# Shaping an antibody against a Fructobacillus DUF2969 protein

The starting design is an antibody Fv that sits mainly against a helical stretch of its target, a DUF2969 domain-containing protein from Fructobacillus.

Target sequence: MSKKNQSFAVSLKKEGDLVKVFVDEREIGQIEENQGTFAGTLGKQVVIASAQSEDEALQAMLASYNLYY

Starting design: VH: EVQLVQSGAEVKKPGESLKISCKGSGYTSTVYFIGWVRQMPGKGLEWMGIILLNNGNTRYSPSFQGQVTISADKSISTAYLQWSSLKASDTAMYYCARYEVLDYSLTIAIWGQGTMVTVSS VL: DIQMTQSPSTLSASVGDRVTITCRASQSISDFLAWYQQRPGKAPKLLIYKASSLQSGVPSRFSGSGSGTEFTLTISSLQPDDFATYYCQHGLFGGRPSTFGQGTKVEIK

The two are predicted to dock like this:
Amino acid sequence: MSKKNQSFAVSLKKEGDLVKVFVDEREIGQIEENQGTFAGTLGKQVVIASAQSEDEALQAMLASYNLYY
Amino acid sequence: EVQLVQSGAEVKKPGESLKISCKGSGYTSTVYFIGWVRQMPGKGLEWMGIILLNNGNTRYSPSFQGQVTISADKSISTAYLQWSSLKASDTAMYYCARYEVLDYSLTIAIWGQGTMVTVSS
Amino acid sequence: DIQMTQSPSTLSASVGDRVTITCRASQSISDFLAWYQQRPGKAPKLLIYKASSLQSGVPSRFSGSGSGTEFTLTISSLQPDDFATYYCQHGLFGGRPSTFGQGTKVEIK
């Protein structure tokens, strides 16, 4: 029996300055780049407005997702 | 420097209501996760729940769901822990805690000084 | 809920000793584990995040290791300020409530 992790299967789909974020094949939110900063949203909720990198925005989004889902 | 300052110690009787506060200062981030942790006298740490001040979304430990209310006032960077009817078993130290995202992990980085709540007849 | 079990519950040690505290999770938590120190009468303080990453300002004699279900905190040479209670905690992960271990008290002698 394989070990079941509690981690999510995360995937990203880049569409220009927009990166859609998927967990277990379900779109949960997006990251939008504007002139070197990154905004991360879950559904309608802005989680982080001006991250310094795509990865920082993604980390904040996944932390928030883990908290509520 | 980020600091969490909690409201002062409380001495209450069973059945009374109580709302204690945790005010943050020195924040540079726009994402505020604040948690609450109970420590009964001589006992370990117990996670009670967490709130994202940005939108008010909360999550409770199953042991505390329905027993307390966690809330916030974003405009003054303050989180609250509230009881509608205190019990003697609520006697404990209560810490507020600021979470940060550290390498994908939501981790308590900064602790308040604690609020001692004593409930006795 | 994921149970976090620490061992030992209490240990006695002298200044200069190497101290190892273990934390076991009832299910895999990958490396989403933090260690805290609580001195008597004080609020807890973060030592280690993500199983092995040392928090800024924490002395290098503290180290953490492990992943999955087994984790250790090591103090390479115990100092007077290190007599305290230590807690592990799994972070909020996979929709599970956060939980602390029951604590390990490190006492003099």
């Amino acid at each position: 029996m394989s070990k079941k992790n509690q981690s999510f299967a995360v995937s990203l789909k880049k569409e220009g300055d927009l990166v859609k974020v998927f967990v277990d094949e379900r779109e949960i939110g997006q990251i939008e780049e504007n002139q070197g900063t990154f905004a991360g949203t879950l559904g309608k909720q802005v989680v982080i407005a001006s991250a310094q990198s795509e990865d920082e925005a993604l980390q904040a989004m996944l932390a928030s997702y883990n908290l509520y889902y | 420097e980020v600091q969490l300052v909690q409201s002062g110690a409380e001495v209450k009787k069973p059945g009374e209501s109580l709302k204690i506060s945790c005010k943050g200062s020195g924040y540079t981030s726009t994402v505020y996760f604040i948690g609450w942790v109970r420590q009964m006298p001589g006992k370990g740490l117990e996670w009670m729940g967490i709130i994202l001040l940005n939108n008010g979304n909360t999550r409770y430990s199953p042991s505390f769901q329905g027993q307390v209310t966690i809330s916030a006032d974003k405009s003054i960077s303050t989180a609250y822990l509230q009881w509608s009817s205190l019990k003697a078993s609520d006697t404990a130290m209560y810490y507020c805690a600021r979470y940060e995202v550290l390498d994908y992990s939501l981790t308590i980085a900064i602790w308040g000084q604690g609020t001692m709540v004593t409930v006795s007849s | 809920d994921i149970q976090m079990t620490q061992s030992p519950s209490t240990l006695s040690a002298s200044v200069g000793d190497r101290v190892t505290i273990t934390c076991r999770a009832s299910q895999s938590i990958s490396d989403f584990l933090a260690w805290y120190q609580q001195r008597p009468g004080k609020a807890p303080k973060l030592l280690i995040y993500k199983a092995s990453s040392l928090q800024s300002g924490v002395p290098s004699r503290f180290s953490g290791s492990g992943s999955g279900t087994e984790f250790t905190l090591t103090i390479s040479s115990l100092q007077p300020d290190d007599f305290a209670t230590y807690y592990c905690q799994h972070g909020l992960f996979g929709g599970r409530p956060s939980t602390f271990g029951q604590g390990t008290k490190v006492e003099i002698k």

Numbering is sequential along each chain. Antibody residues are marked heavy or light; unmarked residues belong to the target.

Heavy Phe33, Ile50 and Arg59 and light Leu92 gather around Leu67. Heavy Val101 and Tyr104 lie along the helix near Gln59, while the light chain's third binding loop meets Asn66. All structures, and all verdicts on whether binding rises, falls or holds, are computed rather than measured. Each round modifies the template, the best design so far.

## Round 1

Heavy Val31 packs against Ile48, and heavy Asn57 touches Tyr68, with a backbone hydrogen bond. What does heavy p.Val31Ala + p.Asn57Asp do?

The pair is predicted to be deleterious. No reliable pose emerges, so lost packing and a new charge beside Tyr68 are only possible causes.

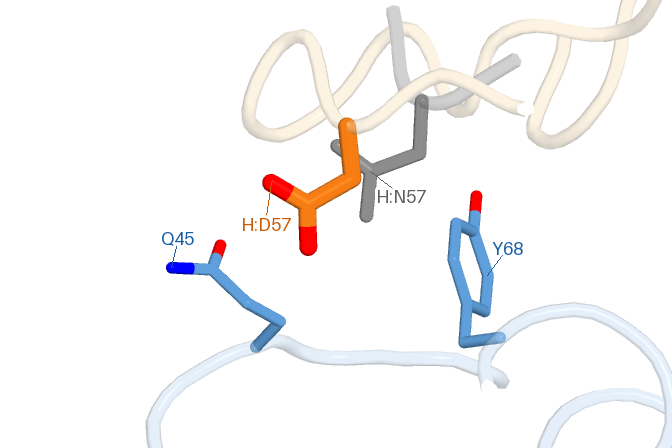
Heavy p.Asn57Asp with Gln45 and Tyr68; close-ups show old side chains in gray, new ones in orange and target residues in blue. Throughout, dashed lines are the polar contacts of just the one model drawn; only those that persist from model to model count as bonds in the text.

## Round 2

Heavy Leu52 contacts Tyr68, and heavy Asn55 hydrogen-bonds to Gln45. How does heavy p.Leu52Gln + p.Asn55Lys fare?

It ranks lower, again without a trustworthy pose. Losing a nonpolar side chain or a short hydrogen-bonding one could be responsible.

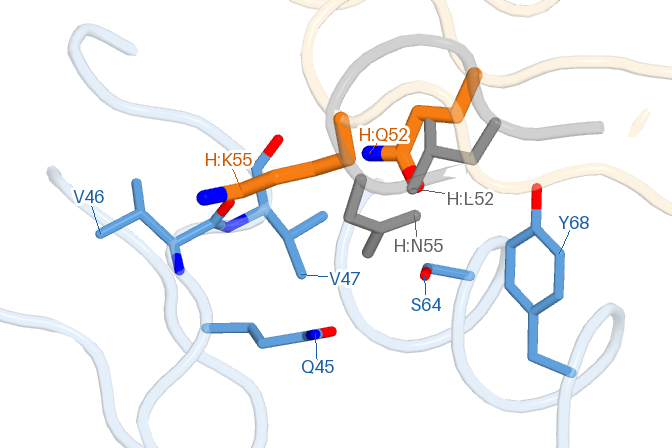
Heavy p.Leu52Gln + p.Asn55Lys with Gln45, Val47 and Tyr68.

## Round 3

Heavy Ser105 has no stable contact, while light Leu92 leans on Leu67. What follows from heavy p.Ser105Gln + light p.Leu92Pro?

The modelled interface improves greatly, and this becomes the template. Light Pro92 still meets Leu67, and heavy Gln105 grazes Ala63. The pose shifts, giving up heavy Leu52's backbone bond to Tyr68 and light Phe93's packing on Gln6. Proline may stiffen its loop favorably, though neither substitution can be credited alone.

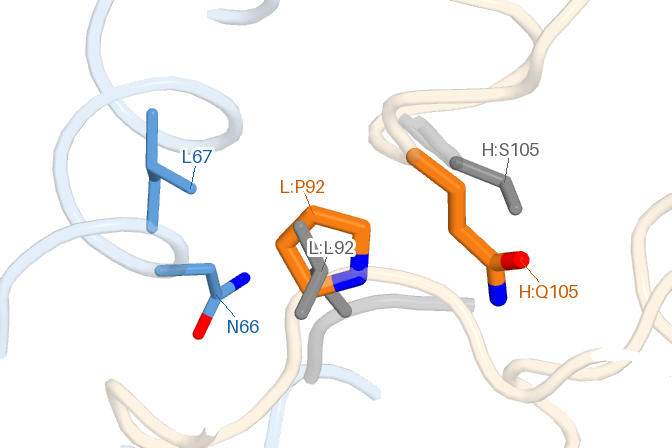
Light p.Leu92Pro + heavy p.Ser105Gln with Asn66 and Leu67.

## Round 4

Light Phe93 brushes Ser7 and Asn66; light Gly94 brushes Asn66 and Tyr69. What about light p.Phe93Ile + p.Gly94Arg?

The predicted effect is positive, and both substitutions are kept. Light Arg94 packs against Phe8, forms a salt bridge with Asp24 and makes backbone hydrogen bonds with Asn66. Light Ile93 only skims Asn66, so the long, charged arginine is the likelier contributor. Heavy Asn55 also gains a bond to the Val46 backbone.

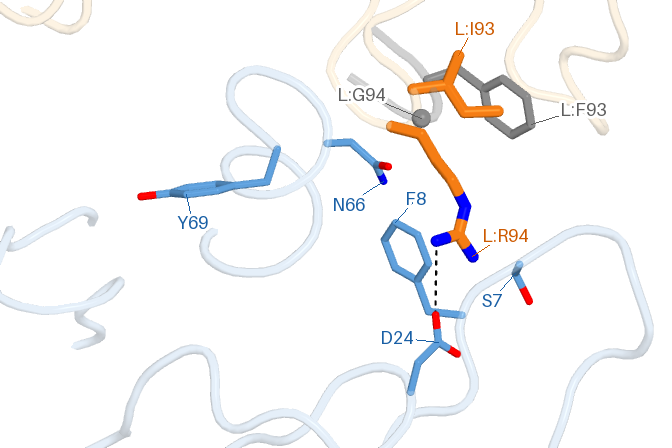
Light p.Phe93Ile + p.Gly94Arg with Phe8, Asp24 and Asn66.

## Round 5

Light Arg94 reaches Phe8, Asp24 and Asn66, and light Gly95 bonds to Asn66 backbone to backbone. How does light p.Arg94Ser + p.Gly95Asn compare?

It is predicted to be neutral, so the template stands. The Phe8 and Asp24 contacts vanish, but both positions still bond to Asn66, and light Asn95 adds packing on Tyr68 and Tyr69. That may compensate; the salt bridge appears dispensable here.

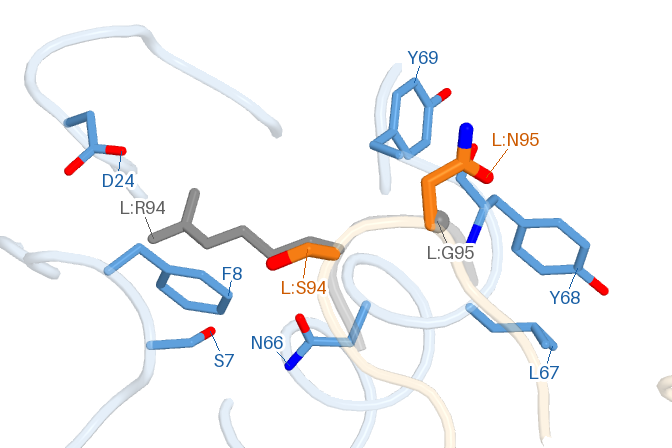
Light p.Arg94Ser + p.Gly95Asn with Asp24, Asn66, Tyr68 and Tyr69.

## Round 6

Light Pro92 rests on Leu67, and light Arg96 just reaches Asn66. What comes of light p.Pro92Thr + p.Arg96Leu?

The modelled interface deteriorates sharply. Yet light Thr92 retains Leu67 and adds a backbone hydrogen bond with Asn66, while light Leu96 loses only a faint contact. The contacts do not explain the drop; altered loop shape might.

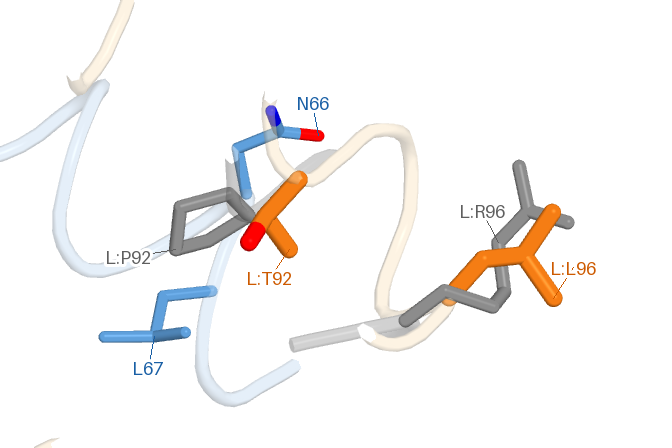
Light p.Pro92Thr + p.Arg96Leu with Asn66 and Leu67.

## Round 7

Heavy Ser29 skims Ser50, Gln52 and Glu56; light Pro97 has no lasting contact. What is the effect of heavy p.Ser29Arg + light p.Pro97Ala?

The ranking is about level, and neither is adopted. Heavy Arg29 forms a salt bridge with Glu56, and light Ala97 grazes Leu67. Charge pairs at an interface's edge compete with water, which may limit their value.

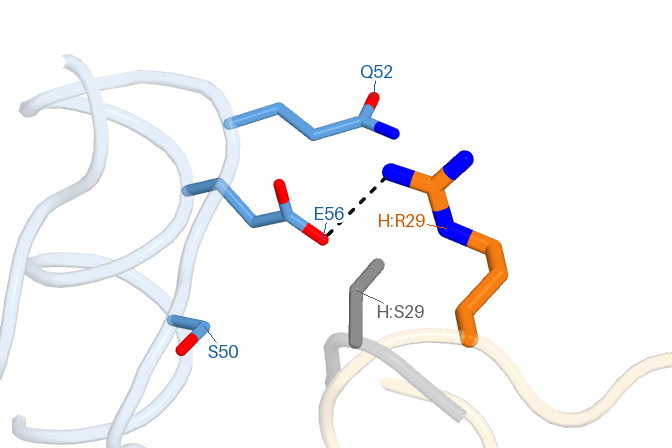
Heavy p.Ser29Arg with Ser50, Gln52 and Glu56.

## Round 8

Light Pro92 touches Leu67, and light Arg94 engages Phe8, Asp24 and Asn66. Where does light p.Pro92Leu + p.Arg94Gly lead?

The result is expected to be a much weaker binder, with no dependable pose. Both positions revert to their starting residues, plausibly loosening the loop as well as removing the arginine's reach.

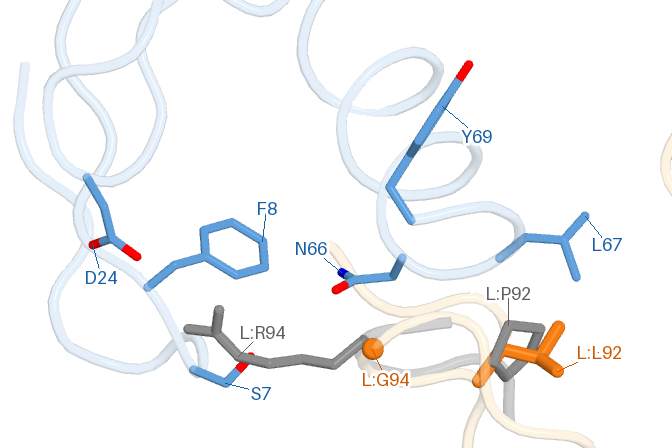
Light p.Pro92Leu + p.Arg94Gly with Phe8, Asp24, Asn66 and Leu67.

## Round 9

Light Ile93 skims Asn66, next to light Arg94 and its Asp24 salt bridge. How does light p.Ile93Leu + p.Arg94Lys do?

The predicted effect is negative. Light Leu93 stays marginal. Light Lys94 packs on Ser7 and Phe8 but loses the salt bridge and the backbone-to-backbone bond with Asn66. Unlike in round 5, no neighbor adds substantial packing, which may explain the difference.

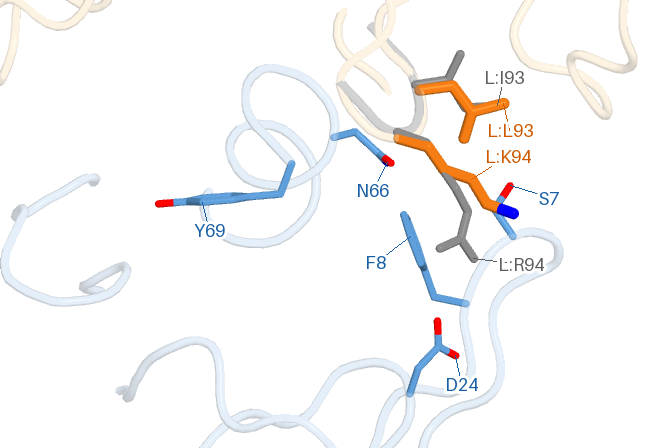
Light p.Ile93Leu + p.Arg94Lys with Ser7, Phe8, Asp24 and Asn66.

## Round 10

Heavy Val31 lies against Val47 and Ile48, and light Ile93 brushes Asn66. What happens with heavy p.Val31Ala + light p.Ile93Tyr?

The pair is predicted to be neutral and is set aside. Heavy Ala31 retains only faint contact with the strand, and light Tyr93 grazes Ser7 and Asn66. Both sites seem tolerant here, although opposing effects could cancel.

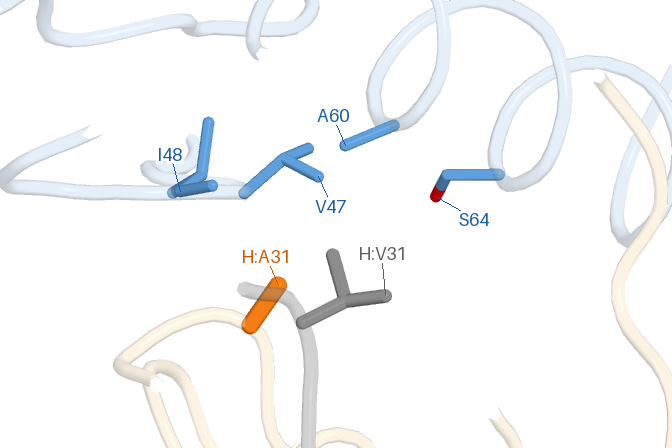
Heavy p.Val31Ala with Val47 and Ile48.

## Round 11

Heavy Ser29 lightly touches Ser50, Gln52 and Glu56. Heavy Tyr104 hydrogen-bonds with Asp55 and Gln59 and covers Leu58, Gln59 and Leu62. What does heavy p.Ser29Thr + p.Tyr104Asn bring?

This design ranks lower. Heavy Thr29 remains peripheral, heavy Asn104 merely brushes Leu62 and Asn66, and heavy Val101 loses its packing on Ala63. Asparagine probably cannot replace a ring that covers nonpolar surface while carrying a hydroxyl toward Asp55.

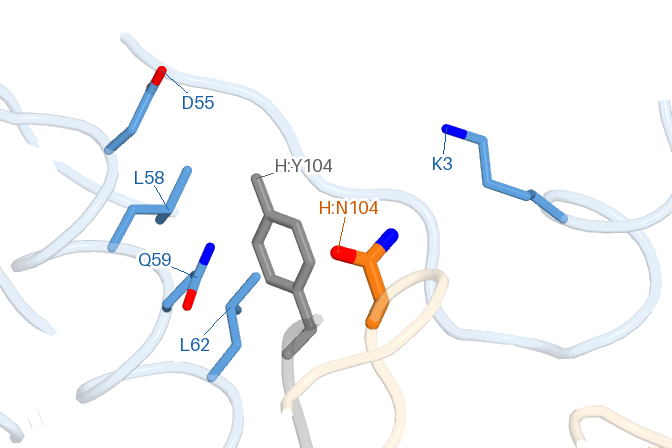
Heavy p.Tyr104Asn with Asp55, Leu58, Gln59 and Leu62.

## Round 12

Heavy Asn57 grazes Gln45 and Tyr68, while heavy Leu106 sits on Ala63 and Leu67. How does heavy p.Asn57Gly + p.Leu106Asp turn out?

It is predicted to be strongly deleterious. Heavy Gly57 makes only faint contacts, and heavy Asp106 has no stable ones. The pose shifts, and heavy Tyr104 loses its bond to Asp55. A charged side chain likely suits the nonpolar Ala63–Leu67 patch poorly.

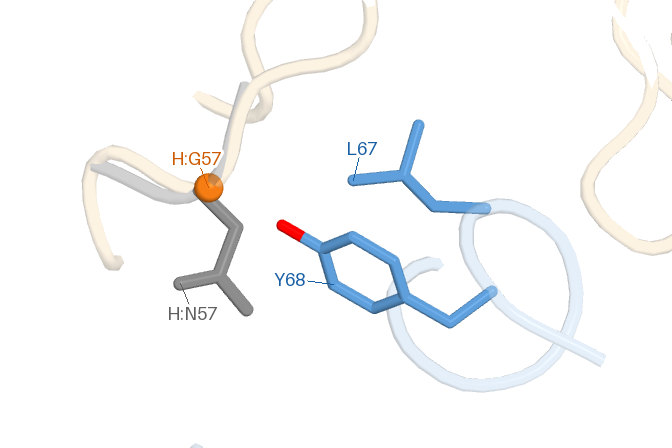
Heavy p.Asn57Gly with Leu67 and Tyr68, the old binder laid onto the new pose.

## Round 13

Heavy Ser29 sits loosely near Glu56, and heavy Leu106 covers Ala63 and Leu67. What results from heavy p.Ser29Leu + p.Leu106Val?

The design ranks far lower. Heavy Leu29 finds no steady partner, and heavy Val106 loses Leu67 and scarcely reaches Ala63. Together with round 12, this suggests that heavy position 106 needs length as well as nonpolar character.

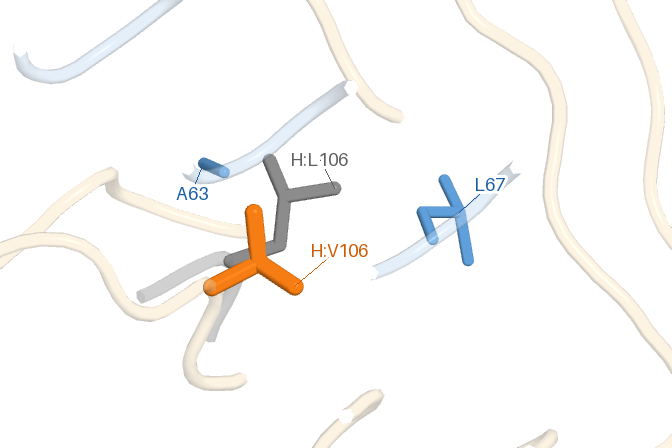
Heavy p.Leu106Val with Ala63 and Leu67.

## Round 14

Heavy Phe33 packs against Leu67, and heavy Asn57 skims Gln45 and Tyr68. What does heavy p.Phe33Tyr + p.Asn57Leu change?

The pair is predicted to be beneficial and enters the template. Heavy Tyr33 keeps Leu67, hydrogen-bonds to Ser64 and joins heavy Leu57 in packing against Tyr68. The added hydroxyl and nonpolar cover plausibly outweigh heavy Asn55's lost bond to Val46.

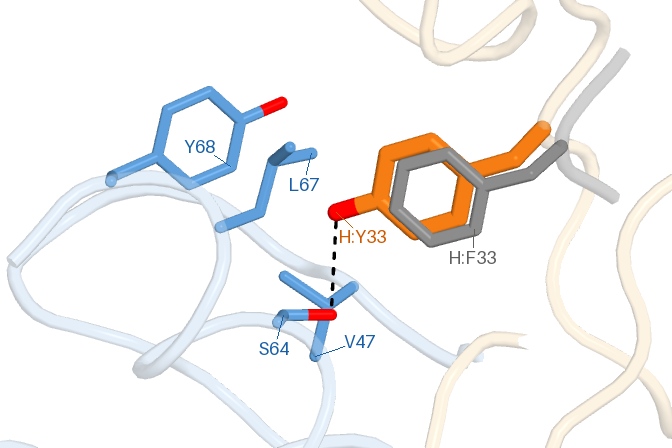
Heavy p.Phe33Tyr with Ser64, Leu67 and Tyr68.

## Round 15

Heavy Val31 now contacts Ile48 and Ala60; light Asp31 has no consistent partner. How does heavy p.Val31Ala + light p.Asp31Asn fare?

The modelled interface deteriorates. Heavy Ala31 packs on Val47 instead, and light Asn31 remains unengaged. Given round 10, valine's worth may depend on context, perhaps on reaching Ala60, though the light substitution could also contribute.

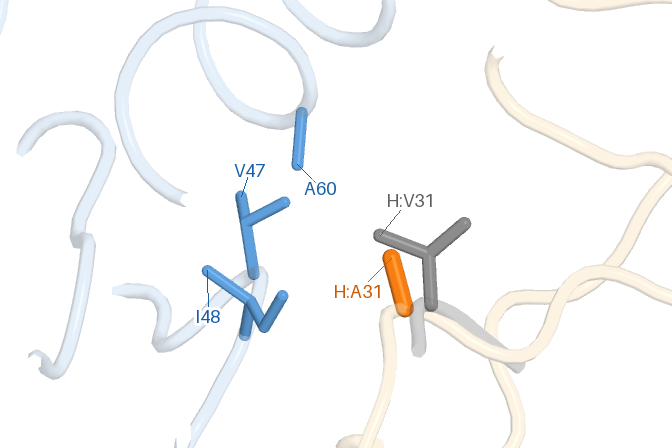
Heavy p.Val31Ala with Val47, Ile48 and Ala60.

## Round 16

Heavy Tyr33 bonds to Ser64 and touches Leu67 and Tyr68; light Ile93 brushes Ser7 and Asn66. What follows from heavy p.Tyr33Phe + light p.Ile93Tyr?

A weaker binder is expected. Heavy Phe33 preserves the packing but loses the Ser64 bond, while light Tyr93 stays marginal. Since the light substitution was tolerated in round 10, the missing hydroxyl is the likelier cause.

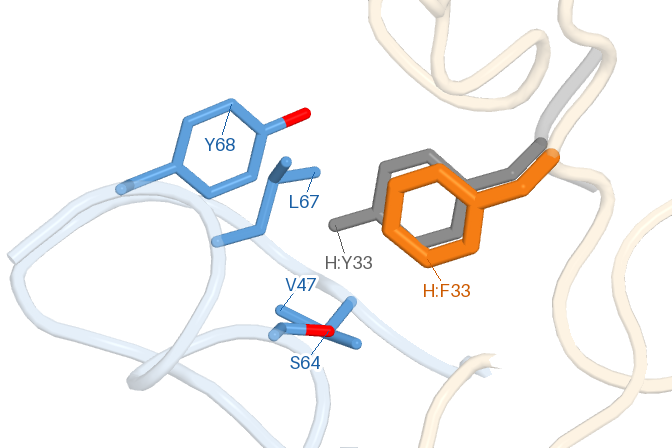
Heavy p.Tyr33Phe with Ser64, Leu67 and Tyr68.

## What this target wants

The best design comes from round 14 and carries heavy p.Phe33Tyr + p.Asn57Leu + p.Ser105Gln with light p.Leu92Pro + p.Phe93Ile + p.Gly94Arg. It ranks far above the start, and its predicted interface is moderately confident.

Final design: VH: EVQLVQSGAEVKKPGESLKISCKGSGYTSTVYYIGWVRQMPGKGLEWMGIILLNNGLTRYSPSFQGQVTISADKSISTAYLQWSSLKASDTAMYYCARYEVLDYQLTIAIWGQGTMVTVSS VL: DIQMTQSPSTLSASVGDRVTITCRASQSISDFLAWYQQRPGKAPKLLIYKASSLQSGVPSRFSGSGSGTEFTLTISSLQPDDFATYYCQHGPIRGRPSTFGQGTKVEIK

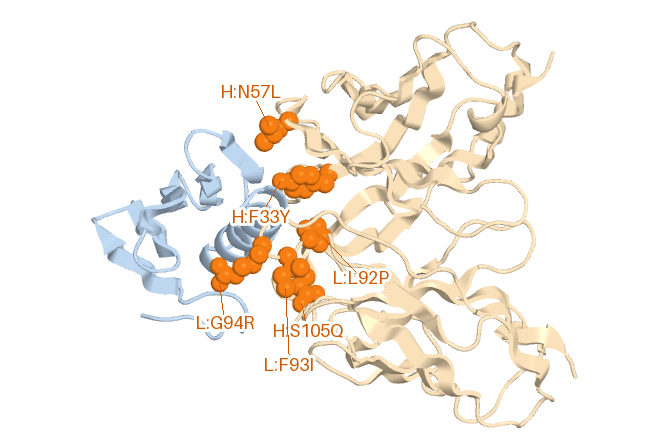
The final complex, with the target in pale blue, the binder in pale orange and side chains that differ from the start as orange spheres.

The predictions favor nonpolar cover over Ala63, Leu67 and Tyr68, supplied by heavy Leu106, Ile50 and Leu57 and light Pro92. They favor tyrosines at heavy 33 and 104, which pack against the helix and hydrogen-bond to Ser64 and Asp55, respectively. Heavy Val31 suits Ile48 and Ala60. The light loop's backbone should meet Asn66, with light Arg94 a useful but replaceable link to Phe8 and Asp24.

Because substitutions came in pairs, these preferences are inferences. The predictions argue against shortening or charging heavy Leu106, removing heavy Tyr104's ring or heavy Tyr33's hydroxyl, replacing light Pro92, and counting on a peripheral salt bridge to Glu56.